Student: The target is carcinoembryonic antigen-related cell adhesion molecule 21-like from Phyllostomus, possibly a single domain of it.

Target sequence: MEDAGTYTVVAHFPNSEREIGFGQLDVYEHLRVPVLIASSYGVIENEEDVVLTCYTNGLSVQWLFNGMNLQFTNRMKLSWNSRRLTIDPVKREDAGVYKCKISNPMMWVESRPLELHVLY

Starting nanobody: EVQLVESGGGLVQPGGSLRLSCAASDYIDRALLIGWYRQAPGKGREFVAAIIDGDLLVYADSVKGRFTISRDNSKNTVYLQMNSLRAEDTAVYYCAAYYYDRGSPLYWGQGTQVTVSS

Every structure and binding effect here is computed, not measured.

Numbering along each chain sequentially, the first design is R102→Q/L106→W, in the nanobody's CDR3. R102 grazes the target's R112, and L106 rests against its Y41. What happens?

Tutor: The pair is predicted to be neutral and is not kept. Q102 brushes the target's K99 and E110 through P113, while W106 only skims Y41 and P113. Gains elsewhere, including a salt bridge from binder D55 to target R32, may offset lost packing on the target's V35 and S39.

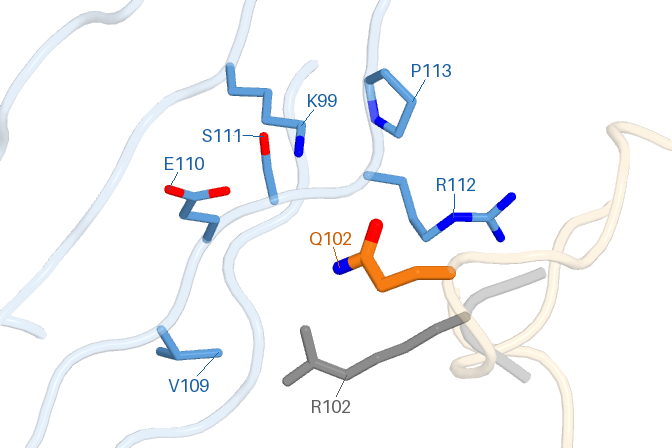
R102→Q near target K99 and V109 through P113, with the old side chain gray, the new one orange and target residues blue. The close-ups each come from a single predicted structure, whose polar contacts are dashed; a bond that most other predictions lack is treated as absent in the text.

Student: What about I52→K/R102→N? In CDR2, I52 packs against the target's V35, I37 and Y55, while R102 has only its light contact with R112.

Tutor: The predicted effect is strongly negative, with no reliable bound arrangement. Putting a charged lysine against a hydrophobic patch is a plausible cause, though the two changes aren't separated.

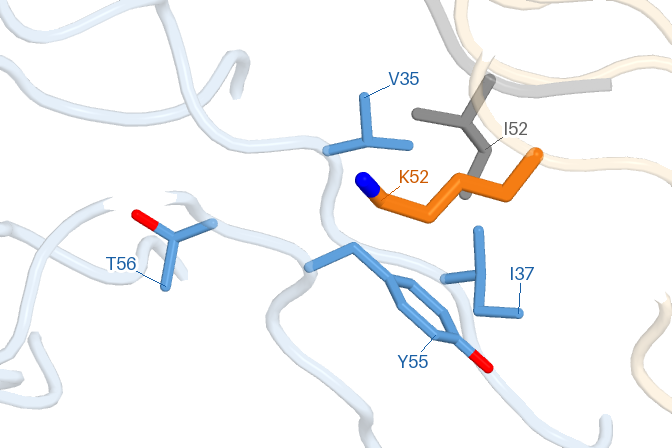
I52→K beside target V35, I37, Y55 and T56.

Student: And P105→G alone? That CDR3 proline hardly reaches the target's R112.

Tutor: It is expected to hurt. Glycine makes similarly faint contact, and binder G103 even gains a backbone hydrogen bond to R112. The contacts don't explain the loss; perhaps glycine leaves the loop too flexible.

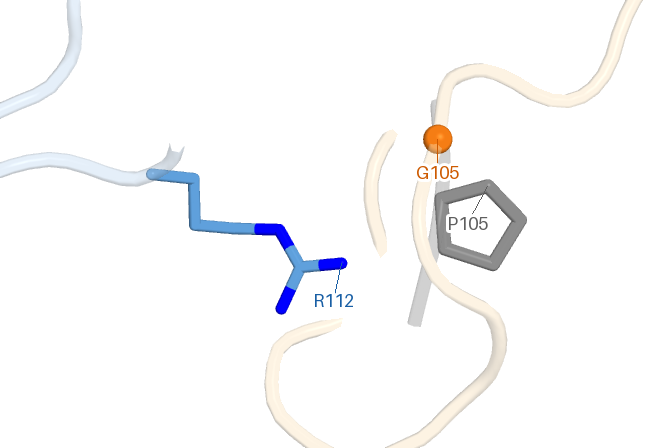
P105→G near target R112.

Student: How does R102→S/G103→L fare? Both old residues just brush the target's R112.

Tutor: It is predicted to be harmless but no improvement, so the starting design stays. S102 forms a backbone hydrogen bond with R112, while the leucine finds little to pack against.

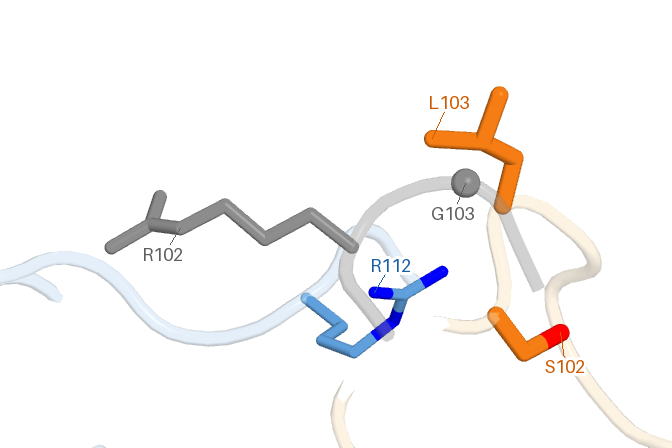
R102→S/G103→L near target R112, with the old binder laid onto the new pose.

Student: Next is I52→M/L56→N/Y98→F. I52 sits on the hydrophobic patch, L56 in CDR2 grazes the target's Y55, and Y98 in CDR3 lies against its R112.

Tutor: Together they are predicted to be highly deleterious, and the binder can't be placed with confidence. Methionine is hydrophobic too, so if position 52 is responsible, shape may matter as well as polarity. Either other change could also contribute.

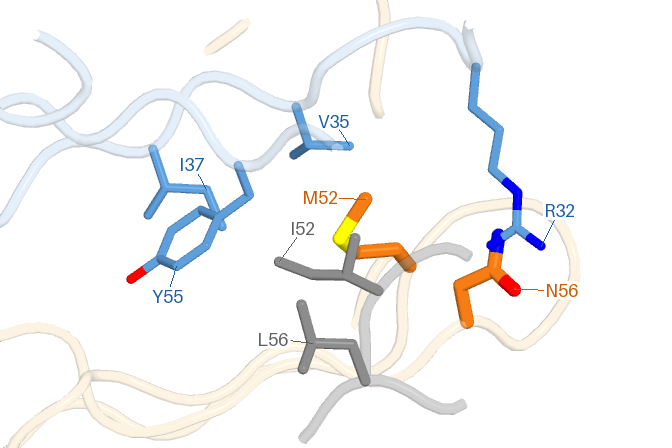
I52→M/L56→N with target R32, V35, I37 and Y55.

Student: What does Y100→F do? This CDR3 tyrosine lightly touches the target's R32 and R112.

Tutor: The predicted effect is neutral, and the change is left behind. Phenylalanine makes no lasting contact, which suggests the hydroxyl contributes little in this design.

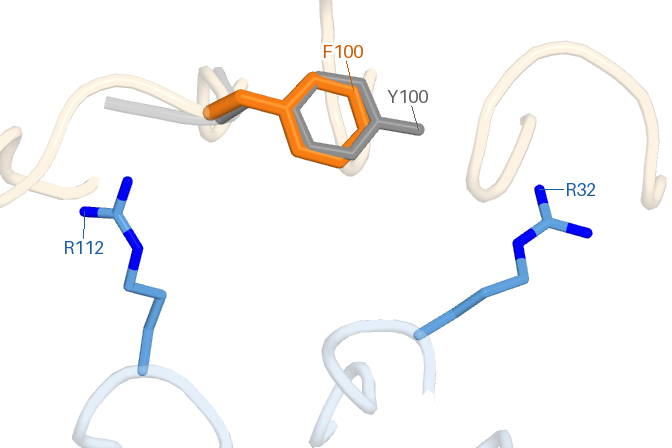
Y100→F near target R32 and R112.

Student: Consider L32→E/D53→G/P105→R. L32 in CDR1 packs on the target's V33 and V35, D53 in CDR2 packs and forms a salt bridge with its R32, and P105 skims R112.

Tutor: That combination is predicted to be harmful. E32 keeps the V35 contact and gains a salt bridge to R112, but G53 and R105 hold nothing steadily. A backbone hydrogen bond to R112 also shifts from binder S104 to G103. Losing the grip on R32, or adding positive charge near R112, may outweigh the new bridge.

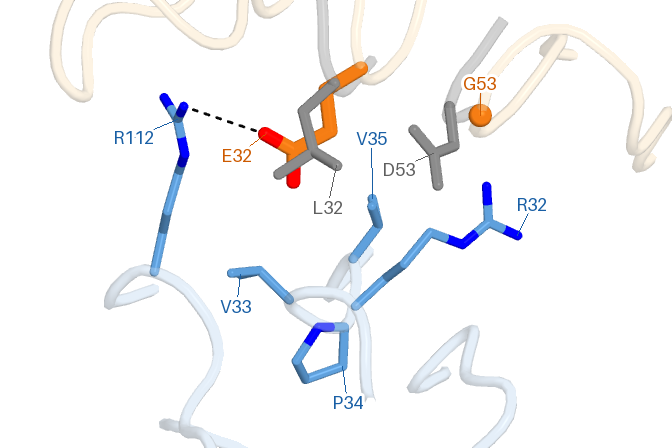
L32→E/D53→G with target R32 through V35 and R112.

Student: And L32→E/D53→N/S104→D? L32 and D53 start with those same contacts, and S104 in CDR3 has its backbone hydrogen bond to the target's R112.

Tutor: This set is predicted to be beneficial and becomes the best design so far. E32 pairs with R112, N53 still packs on the target's R32 without the salt bridge, and D104 keeps the backbone bond. Acidic groups probably suit the positive R112, but E32 also appeared in the previous design, so it guarantees nothing alone.

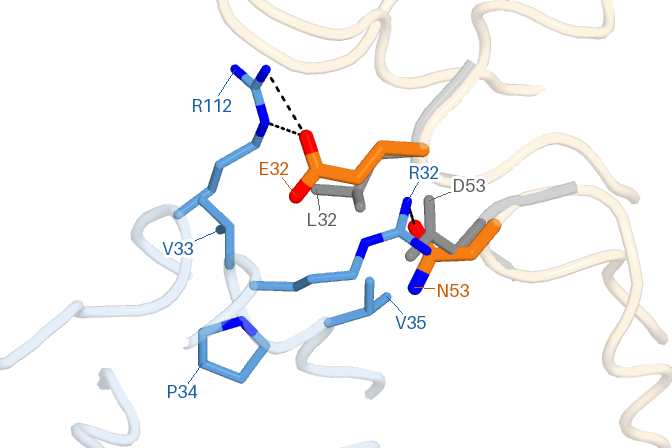
L32→E/D53→N with target R32 through V35 and R112.

Student: Building on that, what about D55→N? This CDR2 aspartate has no steady partner on the target.

Tutor: It is expected to make no real difference and isn't adopted. Asparagine finds no partner either, so the charge here seems dispensable.

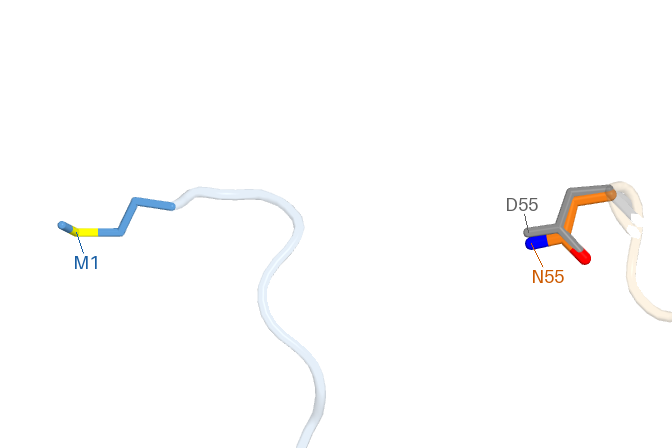
D55→N with target M1.

Student: Then comes I52→Y/N53→L/Y100→N. I52 covers the target's V35, I37 and Y55, N53 leans on its R32, and Y100 now hydrogen-bonds to that arginine.

Tutor: These changes are expected to hurt badly, and no trustworthy complex emerges. Tyrosine may be too bulky for the patch, but both of those partners of R32 change too, so the cause is uncertain.

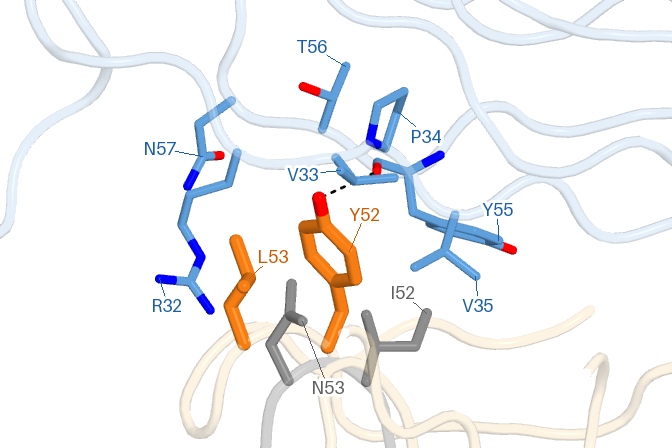
I52→Y/N53→L with target R32 through V35 and Y55 through N57.

Student: What if it's I52→Y/R102→E? I52 has the same packing, and R102 now makes a backbone hydrogen bond to the target's R112.

Tutor: Again the predicted effect is strongly negative, without a dependable pose. Every replacement of I52 has gone this way, whatever accompanied it. That suggests the patch needs isoleucine's compact, branched shape, although I52 is never changed alone.

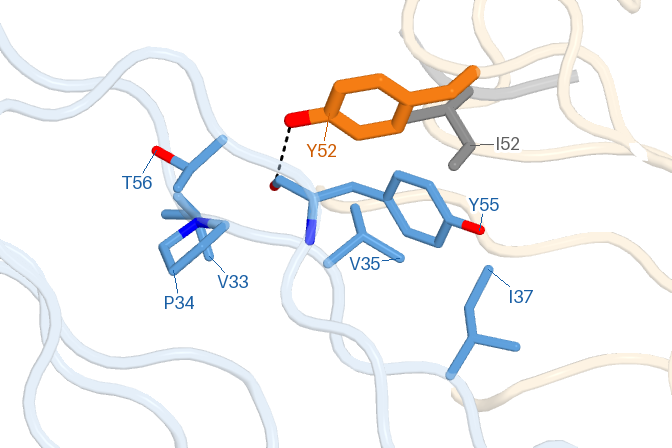
I52→Y with target V33 through V35, I37, Y55 and T56.

Student: How about V58→W/Y100→D? V58 in CDR2 packs against the target's Y55, and Y100 has its hydrogen bond to R32.

Tutor: The pair is predicted to be very harmful, leaving the binding position unresolved. Tryptophan could crowd Y55 where valine fits. Losing the ring at 100 could matter too, since the design with asparagine there also fared poorly.

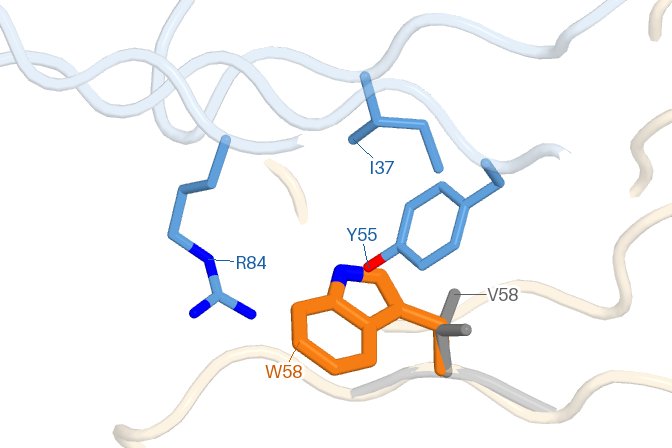
V58→W with target I37, Y55 and R84, the variant laid onto the earlier design's pose.

Student: Now D55→G/D104→S. D55 touches nothing consistently, while D104 has a backbone hydrogen bond with the target's R112.

Tutor: This is predicted to be neutral, so both aspartates stay. G55 makes no steady contact, and S104 preserves the bond, though binder R102 loses its own to R112. A backbone bond needs no particular side chain, and the charge at 104 appears unnecessary for the earlier gain.

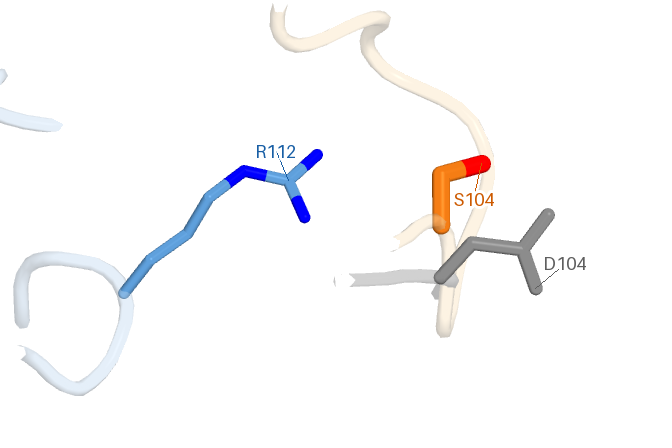
D104→S beside target R112.

Student: What of P105→T/L106→G? P105 now has no stable contact, and L106 only grazes the target's Y41.

Tutor: The predicted effect is strongly positive, making this the best design so far. Neither new residue touches the target steadily. Elsewhere, binder E32 gains packing on target V35, and binder E46 on target S40. G103 takes over from R102 in backbone bonding to R112, while binder W108 leaves Y41. CDR3 may be settling into a better shape, but neither change can be credited alone.

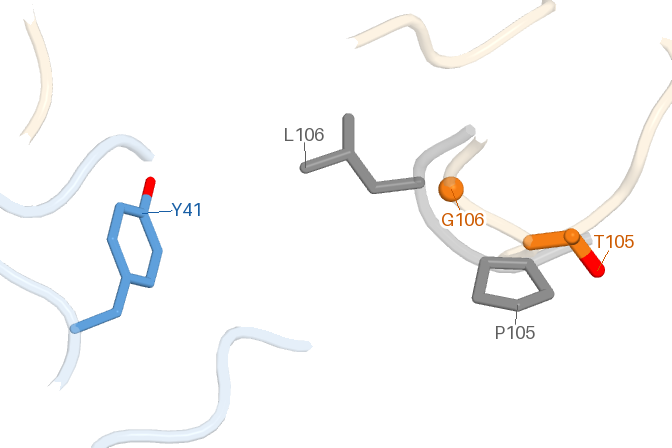
P105→T/L106→G near target Y41.

Student: From there, what does Y99→R do? Y99 in CDR3 makes a backbone hydrogen bond with the target's R112.

Tutor: It is predicted to be deleterious. The backbone bond survives and binder Y37 gains a hydrogen bond to target Y41, but D104 loses a salt bridge it had formed with R112. A second arginine may repel R112, or the tyrosine ring may have supported the loop.

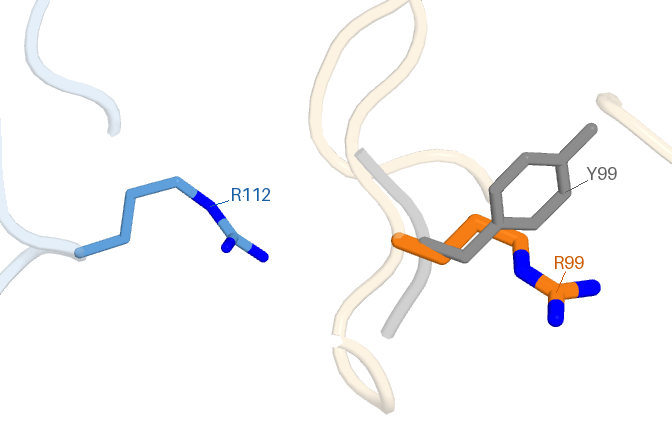
Y99→R beside target R112.

Student: And Y98→W next door? Y98 packs against the target's R112.

Tutor: That is predicted to be harmless, with no gain, so tyrosine stays. Tryptophan packs on R112 too, and either aromatic face presumably suits the arginine's flat guanidinium group.

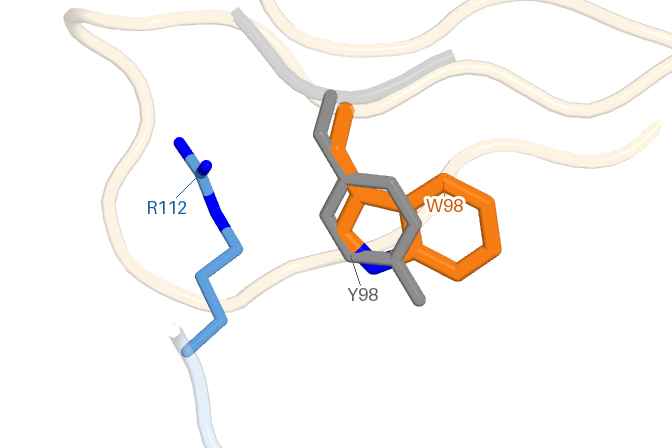
Y98→W beside target R112.

Student: What about R102→S by itself? In the best design so far, R102 has no steady target contact.

Tutor: It is expected to help, and it is carried forward. Serine only brushes the target's R112, while the packing of binder E46 on target S40 and the D104 salt bridge both disappear, so contacts don't explain the gain. Removing positive charge near R112 may help, but the earlier designs with serine or glutamine here were neutral, so context seems to matter.

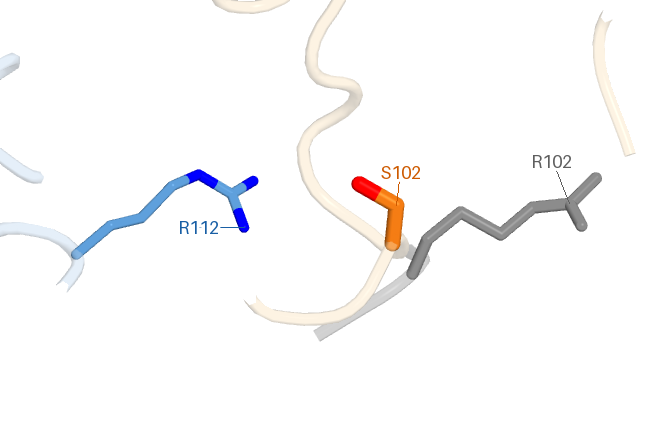
R102→S near target R112.

Student: How does L33→Y fare? This CDR1 leucine packs on the target's I37.

Tutor: It is predicted to be very harmful. Tyrosine touches both V35 and I37, and the binder's Y37, F47 and I52 gain contacts too. More contact needn't mean a better fit: the larger ring may strain the packing around this patch.

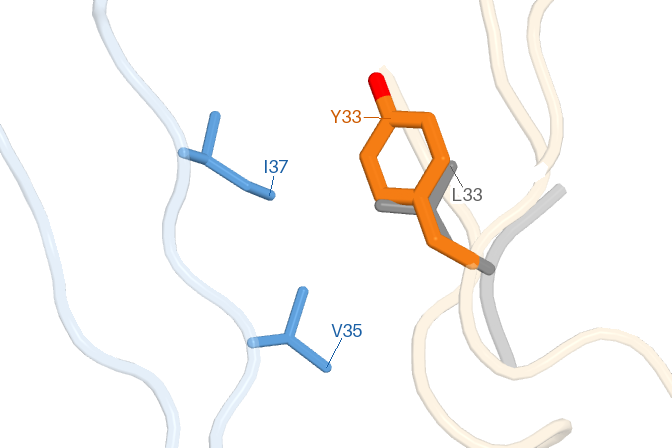
L33→Y with target V35 and I37.

Student: And E32→Q/L33→P? E32 packs on the target's V35 and forms the salt bridge to R112, while L33 rests on I37.

Tutor: The pair is expected to hurt considerably. Q32 only skims V35 and R112, P33 packs on V35 instead of I37, and binder G103 loses its backbone bond to R112. Added packing by F47 and I52 doesn't compensate. The lost charge and proline's constraint on CDR1 could both contribute.

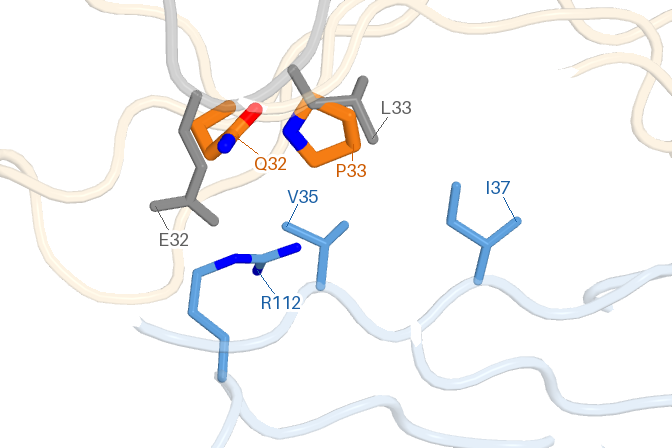
E32→Q/L33→P with target V35, I37 and R112.

Student: Which design comes out best overall?

Tutor: The one carrying L32→E/D53→N/R102→S/S104→D/P105→T/L106→G. It is predicted to bind far better than the start, and its modelled interface is confident.

Final sequence: EVQLVESGGGLVQPGGSLRLSCAASDYIDRAELIGWYRQAPGKGREFVAAIINGDLLVYADSVKGRFTISRDNSKNTVYLQMNSLRAEDTAVYYCAAYYYDSGDTGYWGQGTQVTVSS

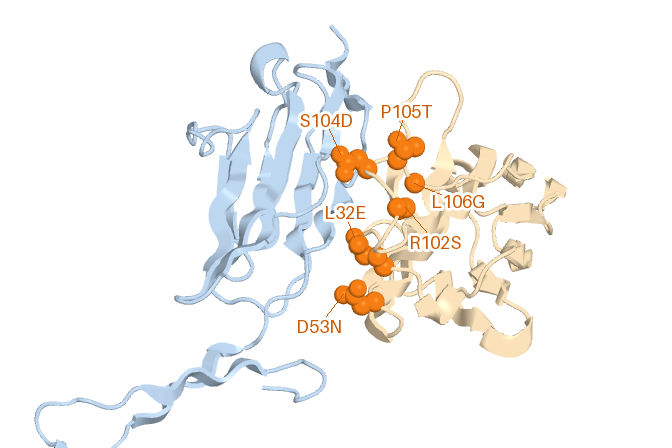
The whole final complex, with the target pale blue, the binder pale orange and side chains that differ from the start as orange spheres.

Student: So what does this target want from a binder?

Tutor: The predictions favor modest hydrophobic side chains on the target's strand residues V35, I37 and Y55, supplied by binder L33, I52 and V58, with framework F47 also on I37. The target's S39 to Y41 loop takes backbone hydrogen bonds from binder F47 and R45, and Y37 packs on Y41. No design changes those framework residues, so their side chain needs are untested.

Around the target's R112, the predictions favor an acidic residue at binder position 32, an aromatic ring at 98, and backbone hydrogen bonds from Y99 and G103. D104 packs on the target's P113, though serine there seemed equally acceptable. Serine at 102 and the pairing of T105 with G106 are favored too, probably through indirect effects, while position 55 appears tolerant.

They argue against tyrosine at 33, arginine at 99 and glycine alone at 105. With less certainty, because the changes came in groups, they also disfavor replacing I52, enlarging V58, putting a small polar residue at 100, or combining a neutral residue at 32 with proline at 33.